The target is a bacterial HTH HARE-type domain-containing protein. Its site combines a helical surface, bearing both hydrophobic and charged side chains, with the aromatic residues of the C-terminal tail.

Target sequence: MGEFERFLDFQKAIAEATLETIKRFKQEEAPGPKRTYKLNMVERILRTAGRPLHISEIIEIAQRDFQVTLERDSTVSALVKKVKSGQTFTRTAPNTFSLIKGDGYDW

The binder is a nanobody with this starting sequence: EVQLVESGGGLVQPGRSLTLSCAASGFTFILYDMGWYRQAPGKQRELVAAIEYKRTIYADSVKGRFTISRDNAKNSIYLQMNSLRPEDTALYYCAAKLFNSKDKYWGQGTQVTVSS

The two are predicted to dock like this:
């Protein structure tokens, strides 16, 4: 009886560790971007440019290459929110954005 | 659910050509960077080619022989493999990633065997 109870406690500990590991992998493997697809597009545009871009340039590239119309004020507001939280983007001049150095990952 | 499904592998003689295909689903395709990896027995998985928004990347060993391409309307990438060599024998994997993630989604792979 005591031996069986110890066995069950051990199995519970393994199951809890396994579940925690699964939760961690699920977070790392989360499908698609959790942020709006438009900000993920801006990330791509800035990474490819390799330099800061003015919001007008970003909007032009989005329309030209992705056929997406970015609304200027809402896009700037979303970018500024990310800049203020220290996430993904930095502002180098008025309405001019870049990626945080070292934020992307190569192949 | 993210799915990457490779096809087009097979057994071919040296000097011949194959085209690999990868069909993707479960994510917004145009936002992802796509690539091909390969893994030969006893070796580490290595990047063969990648296609990003305006850039292509090739391993030195395949430059001039392999061409990656992308069809956003079909949610697919392709690898045209010309002048195949025995050293190209491997399991070829389709991969997808976002710019800001080190994690990749993987297909199950398609076998390419180049032998006389």
């Amino acid at each position: 009886m005591g031996e069986f109870e110890r066995f069950l406690d051990f199995q519970k500990a393994i199951a809890e560790a396994t579940l925690e590991t699964i939760k961690r992998f699920k977070q790392e493997e989360a499908p698609g971007p959790k942020r709006t697809y438009k900000l993920n597009m801006v990330e791509r545009i800035l990474r490819t440019a390799g330099r800061p871009l003015h919001i007008s340039e970003i909007i032009e590239i989005a329309q030209r290459d992705f056929q997406v119309t970015l609304e200027r004020d809402s896009t700037v507001s979303a970018l500024v929110k990310k800049v203020k939280s220290g996430q993904t983007f930095t502002r180098t001049a008025p309405n001019t954005f870049s990626l945080i150095k070292g934020d992307g990952y190569d192949w | 659910e993210v799915q990457l499904v490779e096809s087009g592998g097979g057994l071919v003689q040296p000097g011949r050509s194959l085209t690999l295909s990868c069909a993707a689903s479960g994510f917004t395709f145009i936002l992802y960077d796509m690539g091909w990896y390969r893994q030969a027995p006893g070796k580490q998985r290595e990047l063969v080619a990648a296609i990003e928004y305006k850039r292509t990347i090739y391993a030195d060993s395949v430059k001039g022989r392999f061409t990656i391409s992308r069809d956003n309307a079909k949610n697919s990438i392709y690898l045209q493999m010309n002048s195949l060599r025995p050293e190209d024998t491997a399991l070829y994997y389709c991969a997808a990633k976002l710019f800001n993630s080190k994690d990749k989604y993987w297909g199950q792979g398609t076998q390419v065997t180049v032998s006389s």

Numbering runs sequentially along each chain and follows no antibody scheme. All structures and effects described here come from a structural model and, though plausible, have not been checked by experiment.

At the start, the binder's CDR1 loop meets target Tyr37, Met41, Arg44 and Phe66, while CDR2 forms salt bridges with target Arg47 and Asp65. CDR3 lies along the tail, where framework and loop residues together surround target Trp107. Each variant is made from the working design, the best so far, and compared with it.

## Variant 1: positions 52 and 97

Tyrosine in place of Glu52, with phenylalanine in place of Lys97, is computed to be unfavorable. Binder Glu52 had paired with target Arg47 and hydrogen-bonded to Trp107, while binder Lys97 bonded to the backbone of target Tyr105. The variant has no reliable pose, so neither swap can be singled out.

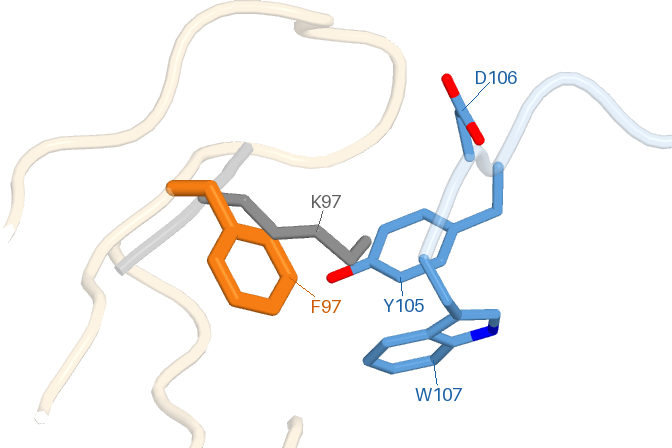
Phenylalanine (orange) in place of Lys97 (gray), with target Tyr105, Asp106 and Trp107 in blue. Dashes in these pictures mark polar contacts in a single prediction; a bond that most other predictions lack is treated as absent in the text.

## Variant 2: positions 53 and 99

With phenylalanine in place of Tyr53 and glutamate in place of Phe99, the binder comes out behind in the prediction. The original tyrosine hydrogen-bonded to target Asp65, and the original phenylalanine rested against target Arg47, Leu99 and Gly104. Either loss could matter, but the new arrangement is uncertain.

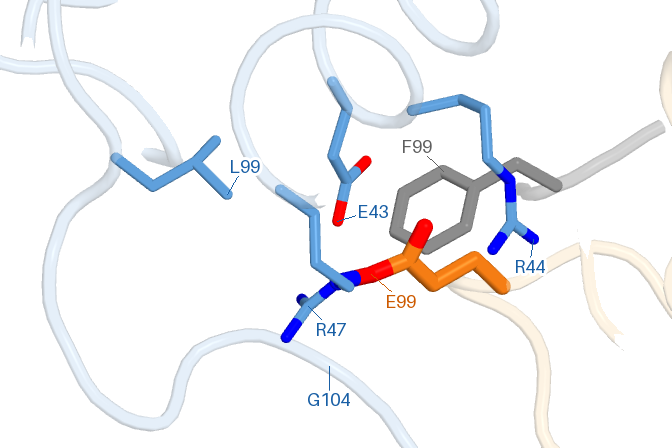
Glutamate in place of Phe99, with target Arg47, Leu99 and Gly104.

## Variant 3: position 31

Phenylalanine in place of Leu31 is predicted to be advantageous and enters the working design. Leucine lay against target Tyr37 and Met41, whereas the ring reaches target Gly32, Pro33, Phe66 and Val68, a nonpolar patch that probably suits its broad face. The pose also shifts, moving binder Phe99 from target Arg47 to Asn40.

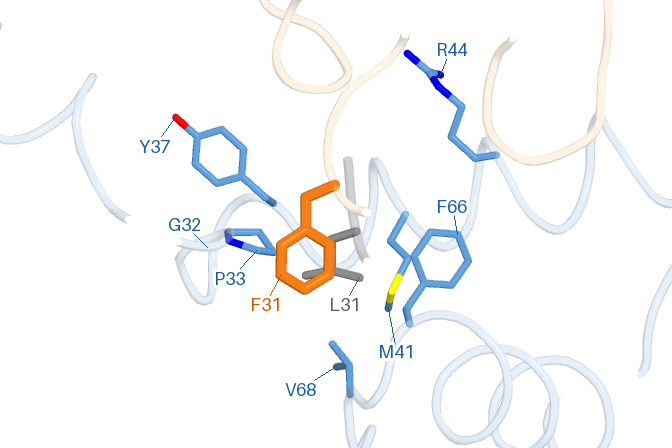
Phenylalanine in place of Leu31, with target Pro33, Tyr37, Met41, Phe66 and Val68.

## Variant 4: position 100

Lysine in place of Asn100 comes out behind in the prediction. Asparagine hydrogen-bonded to target Asn40, while lysine forms a salt bridge with target Glu43 and touches target Tyr105. The new charge pair is not enough, perhaps because a long side chain fits this part of the loop poorly.

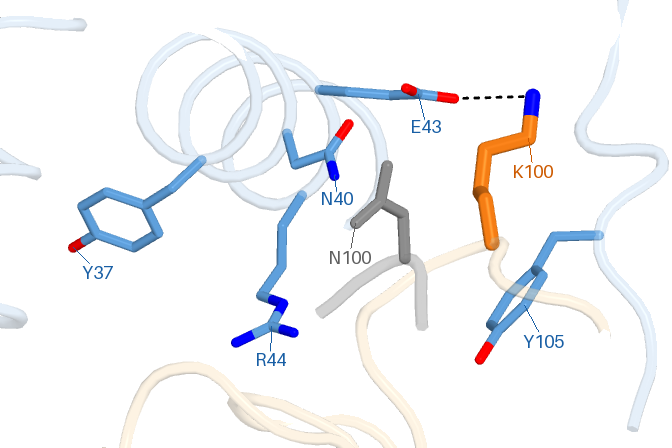
Lysine in place of Asn100, with target Asn40, Glu43 and Tyr105.

## Variant 5: positions 56 and 100

Alanine in place of Thr56, together with glycine in place of Asn100, is computed to be favorable, and both are kept. Position 56 has no lasting target contact before or after. Glycine gives up the hydrogen bond to target Asn40 and only grazes the surface. Meanwhile, binder Glu52 regains its salt bridge with target Arg47, and binder Tyr53 reaches target Ile45. This variant alone cannot apportion the gain.

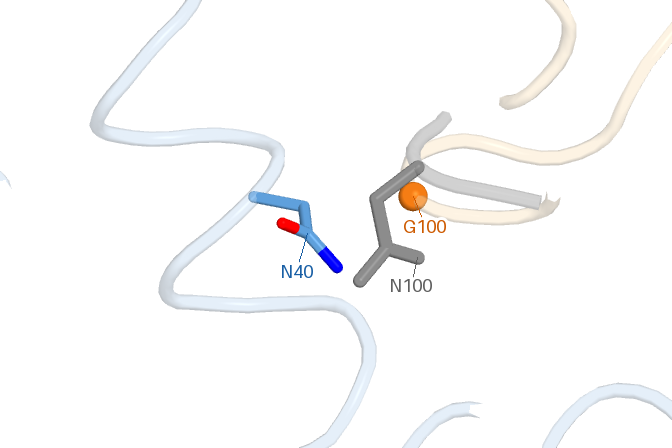
Glycine in place of Asn100 near target Asn40, with the old binder laid onto the new pose.

## Variant 6: positions 52 and 101

Tryptophan in place of Glu52 and tyrosine in place of Ser101 are together predicted to be severely damaging. The glutamate engaged target Arg47, Tyr105 and Trp107, whereas the serine only brushed target Asp106. Losing the acid beside an arginine is a plausible cause, although no dependable pose emerges to support it.

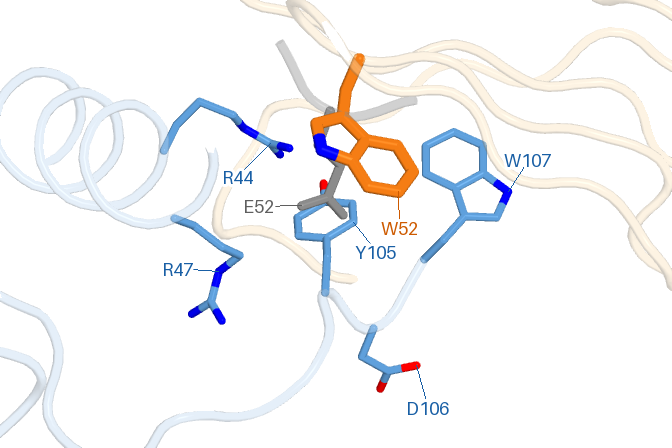
Tryptophan in place of Glu52, with target Arg44, Arg47, Tyr105 and Trp107.

## Variant 7: positions 30 and 103

The variant with alanine in place of Ile30 and tyrosine in place of Asp103 comes out far behind in the prediction. The isoleucine leaned on target Phe66, and the aspartate sat near the like charge of target Glu20. Lost hydrophobic contact may outweigh any relief of repulsion, but the model cannot place this binder with confidence.

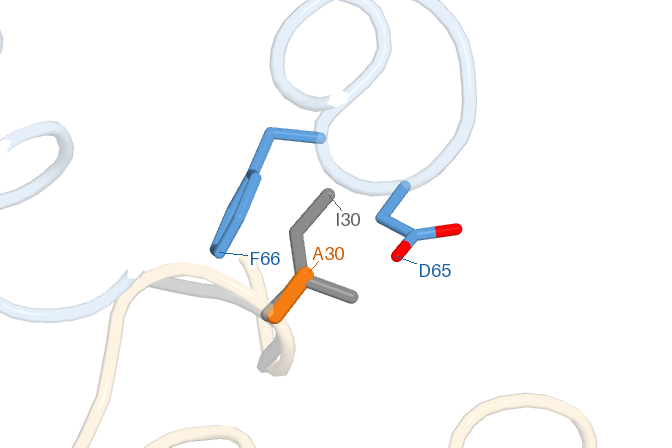
Alanine in place of Ile30, laid onto the earlier pose, with target Asp65 and Phe66.

## Variant 8: position 99

Glycine in place of Phe99 is computed to be strongly unfavorable. The ring covered target Asn40, Met41, Arg44 and Phe66, and glycine offers only a backbone hydrogen bond to Asn40. CDR2 also loses hydrogen bonds to target Tyr105 and Trp107, suggesting that the ring helps seat the whole binder.

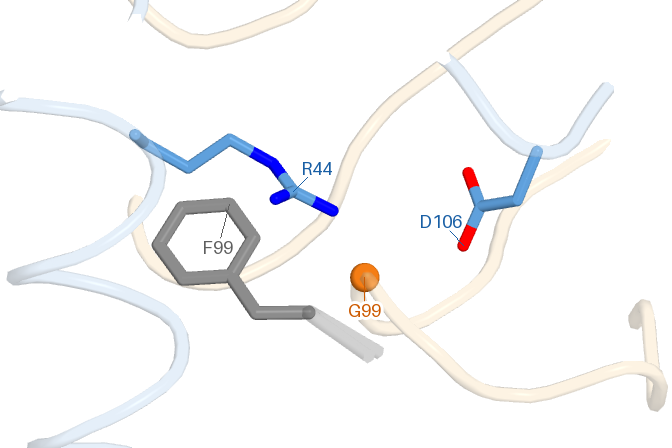
Glycine in place of Phe99, with target Arg44 and Asp106 and the old binder laid onto the new pose.

## Variant 9: positions 50 and 53

Combining serine in place of Ala50 with glycine in place of Tyr53 is predicted to be highly damaging. The alanine touched target Trp107, and the tyrosine spanned target Arg44, Ile45, Thr48, Ile61, Asp65 and Phe66. Removing so broad a contact is probably costly, though the swaps are not separated and the resulting pose is unresolved.

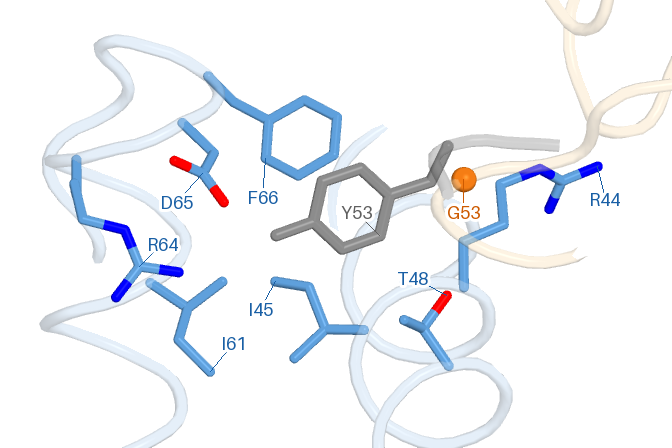
Glycine in place of Tyr53, laid onto the earlier pose, with target Ile45, Thr48, Asp65 and Phe66.

## Variant 10: positions 99 and 101

Aspartate in place of Phe99, paired with arginine in place of Ser101, falls far behind in the prediction. A small acid replaces the ring that met target Met41 and Phe66, and a long base replaces a serine at the interface's edge. No trustworthy pose results, but charge would be expected to suit that hydrophobic patch poorly.

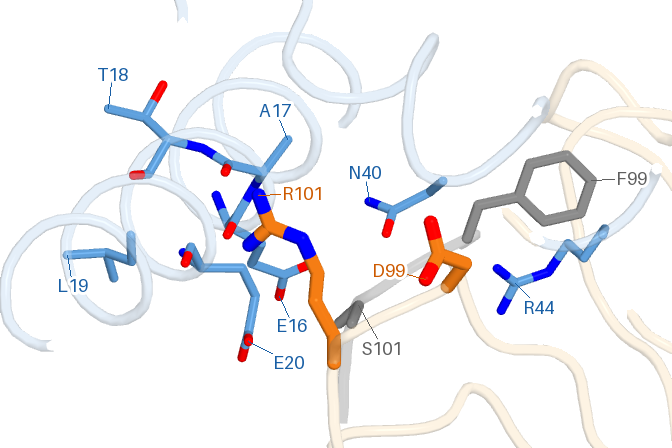
Aspartate in place of Phe99 and arginine in place of Ser101, laid onto the earlier pose, with target Glu20, Asn40 and Arg44.

## Variant 11: position 55

Valine in place of Arg55 comes out ahead in the prediction and is carried forward. Arginine formed a salt bridge with target Asp103 and a hydrogen bond to target Tyr105, but also lay against target Arg47. Valine fits against target Arg47, Thr48 and Tyr105, and binder Glu52 gains a salt bridge with target Arg44. Removing positive charge beside these arginines may more than repay the lost polar bonds.

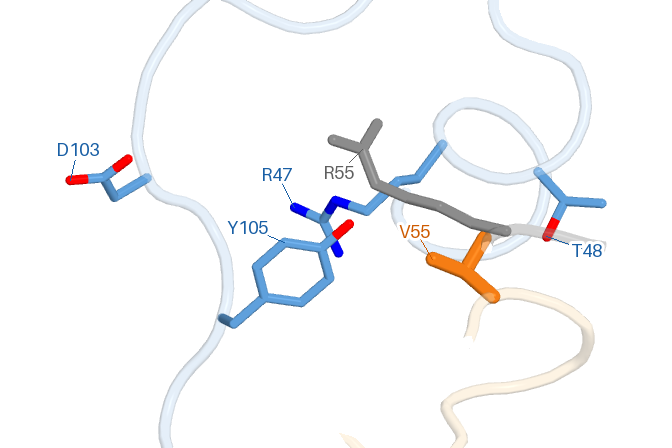
Valine in place of Arg55, with target Arg47, Thr48, Asp103 and Tyr105.

## Variant 12: position 100

Restoring asparagine in place of Gly100 is computed to be markedly unfavorable. Where glycine hardly met the target, asparagine hydrogen-bonds to target Glu43, while binder Lys102 loses contact with target Asp106. These changes do not explain so large a drop, but the result suggests that glycine contributed to the gain in variant 5.

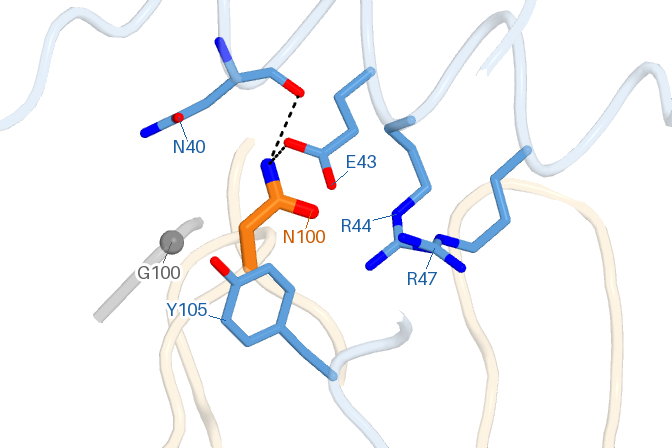
Asparagine in place of Gly100, with target Asn40, Glu43 and Arg44.

## Variant 13: position 100

Leucine in place of Gly100 is predicted to be very damaging. Glycine skimmed target Asn40 and Arg44, and with leucine the model settles on no clear pose. Since charged, polar and hydrophobic side chains all fare poorly here, the loop may need glycine's small size or backbone freedom.

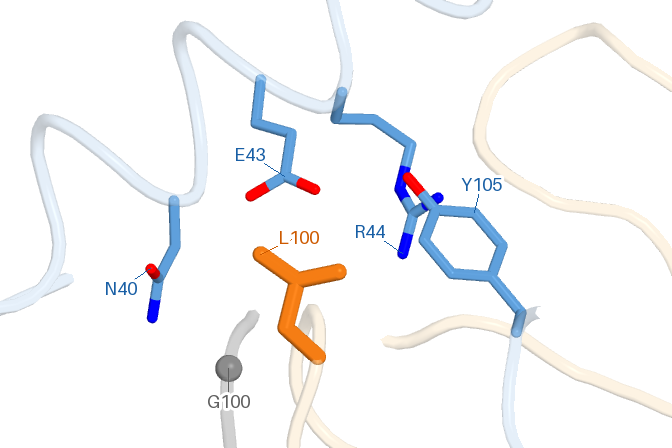
Leucine in place of Gly100, with target Asn40, Glu43, Arg44 and Tyr105.

## Variant 14: position 54

With asparagine in place of Lys54, the design comes out far behind in the prediction. Lysine formed a salt bridge with target Asp65 despite the nearby target Arg64, and asparagine retains only a faint touch on target Thr48. Binder Glu52 and Val55 also lose their hold on target Arg47, so the lysine may anchor CDR2 as a whole.

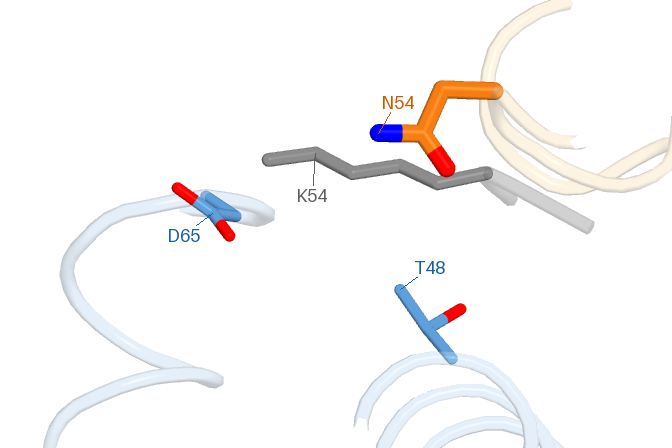
Asparagine in place of Lys54, with target Thr48 and Asp65.

## Variant 15: position 53

Phenylalanine in place of Tyr53, now on its own, is computed to be unfavorable. The ring still meets target Thr48, Asp65 and Phe66, but loses Arg44, Ile45 and the hydrogen bond to Asp65. The salt bridge of binder Lys54 disappears too, implying that the hydroxyl helps organize its neighbors.

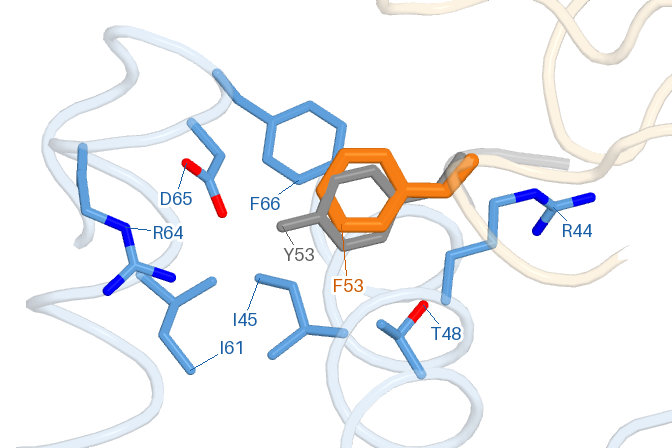
Phenylalanine in place of Tyr53, with target Arg44, Ile45, Thr48, Asp65 and Phe66.

## Variant 16: position 31

Tyrosine in place of Phe31 is predicted to be tolerated, with no clear gain, so phenylalanine stays. Both rings rest on target Pro33, Phe66 and Val68. Tyrosine adds a hydrogen bond to the backbone of target Phe66, which may merely offset the cost of taking its hydroxyl out of water.

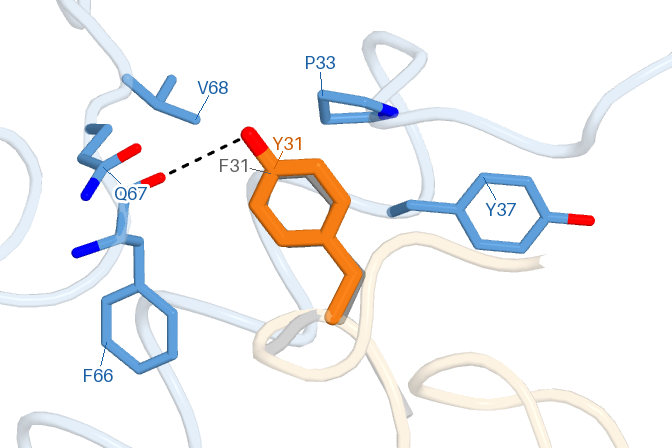
Tyrosine in place of Phe31, with target Pro33, Phe66 and Val68.

## Variant 17: position 104

Leucine in place of Lys104 comes out about level in the prediction and is not adopted. Either side chain lies against target Trp107, suggesting that this contact depends on the hydrocarbon portion more than on charge.

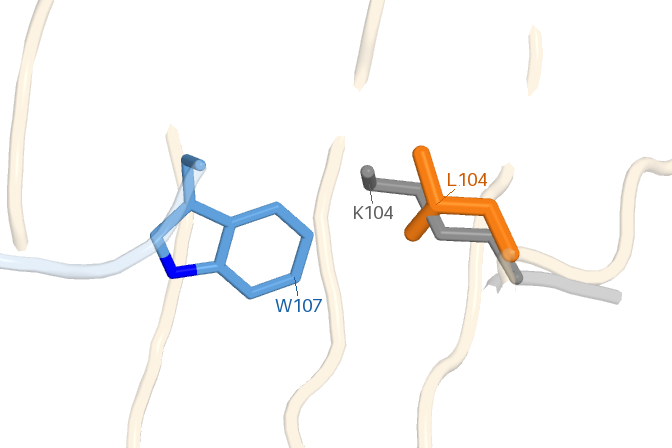
Leucine in place of Lys104, with target Trp107.

## The final design and the target's preferences

The best design overall is variant 11, which comes out far ahead of the start in the prediction and has a confidently modelled interface. It carries phenylalanine in place of Leu31, valine in place of Arg55, alanine in place of Thr56 and glycine in place of Asn100.

Final sequence: EVQLVESGGGLVQPGRSLTLSCAASGFTFIFYDMGWYRQAPGKQRELVAAIEYKVAIYADSVKGRFTISRDNAKNSIYLQMNSLRPEDTALYYCAAKLFGSKDKYWGQGTQVTVSS

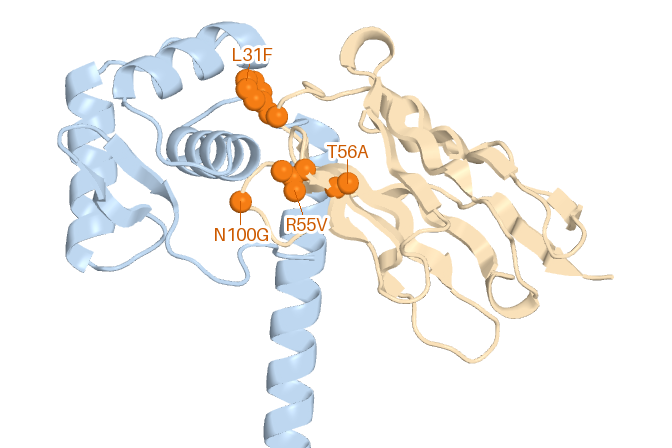
The final complex, with the target pale blue, the binder pale orange and side chains that differ from the start as orange spheres.

The predictions favor a binder that gathers aromatic rings around target Phe66: phenylalanine or tyrosine at position 31, phenylalanine at 99, and tyrosine at 53, whose hydroxyl engages target Asp65. They also favor matched charges, with binder Asp33 and Glu52 facing the target's Arg44 and Arg47 region, and binder Lys54 facing target Asp65. Target Trp107 stays enclosed by binder residues including Tyr37, Leu47, Ala50, Lys97 and Lys104, the last of which can equally be leucine.

Between these anchors, the model prefers compact, uncharged valine to arginine at position 55, and glycine to larger residues at 100. It disfavors removing the ring at 99, the hydroxyl at 53 or the lysine at 54. Paired swaps that shrink binder Ile30 or make binder Glu52 aromatic also fare poorly, though the cause is less certain. An added hydrogen bond or salt bridge does not by itself improve predicted binding.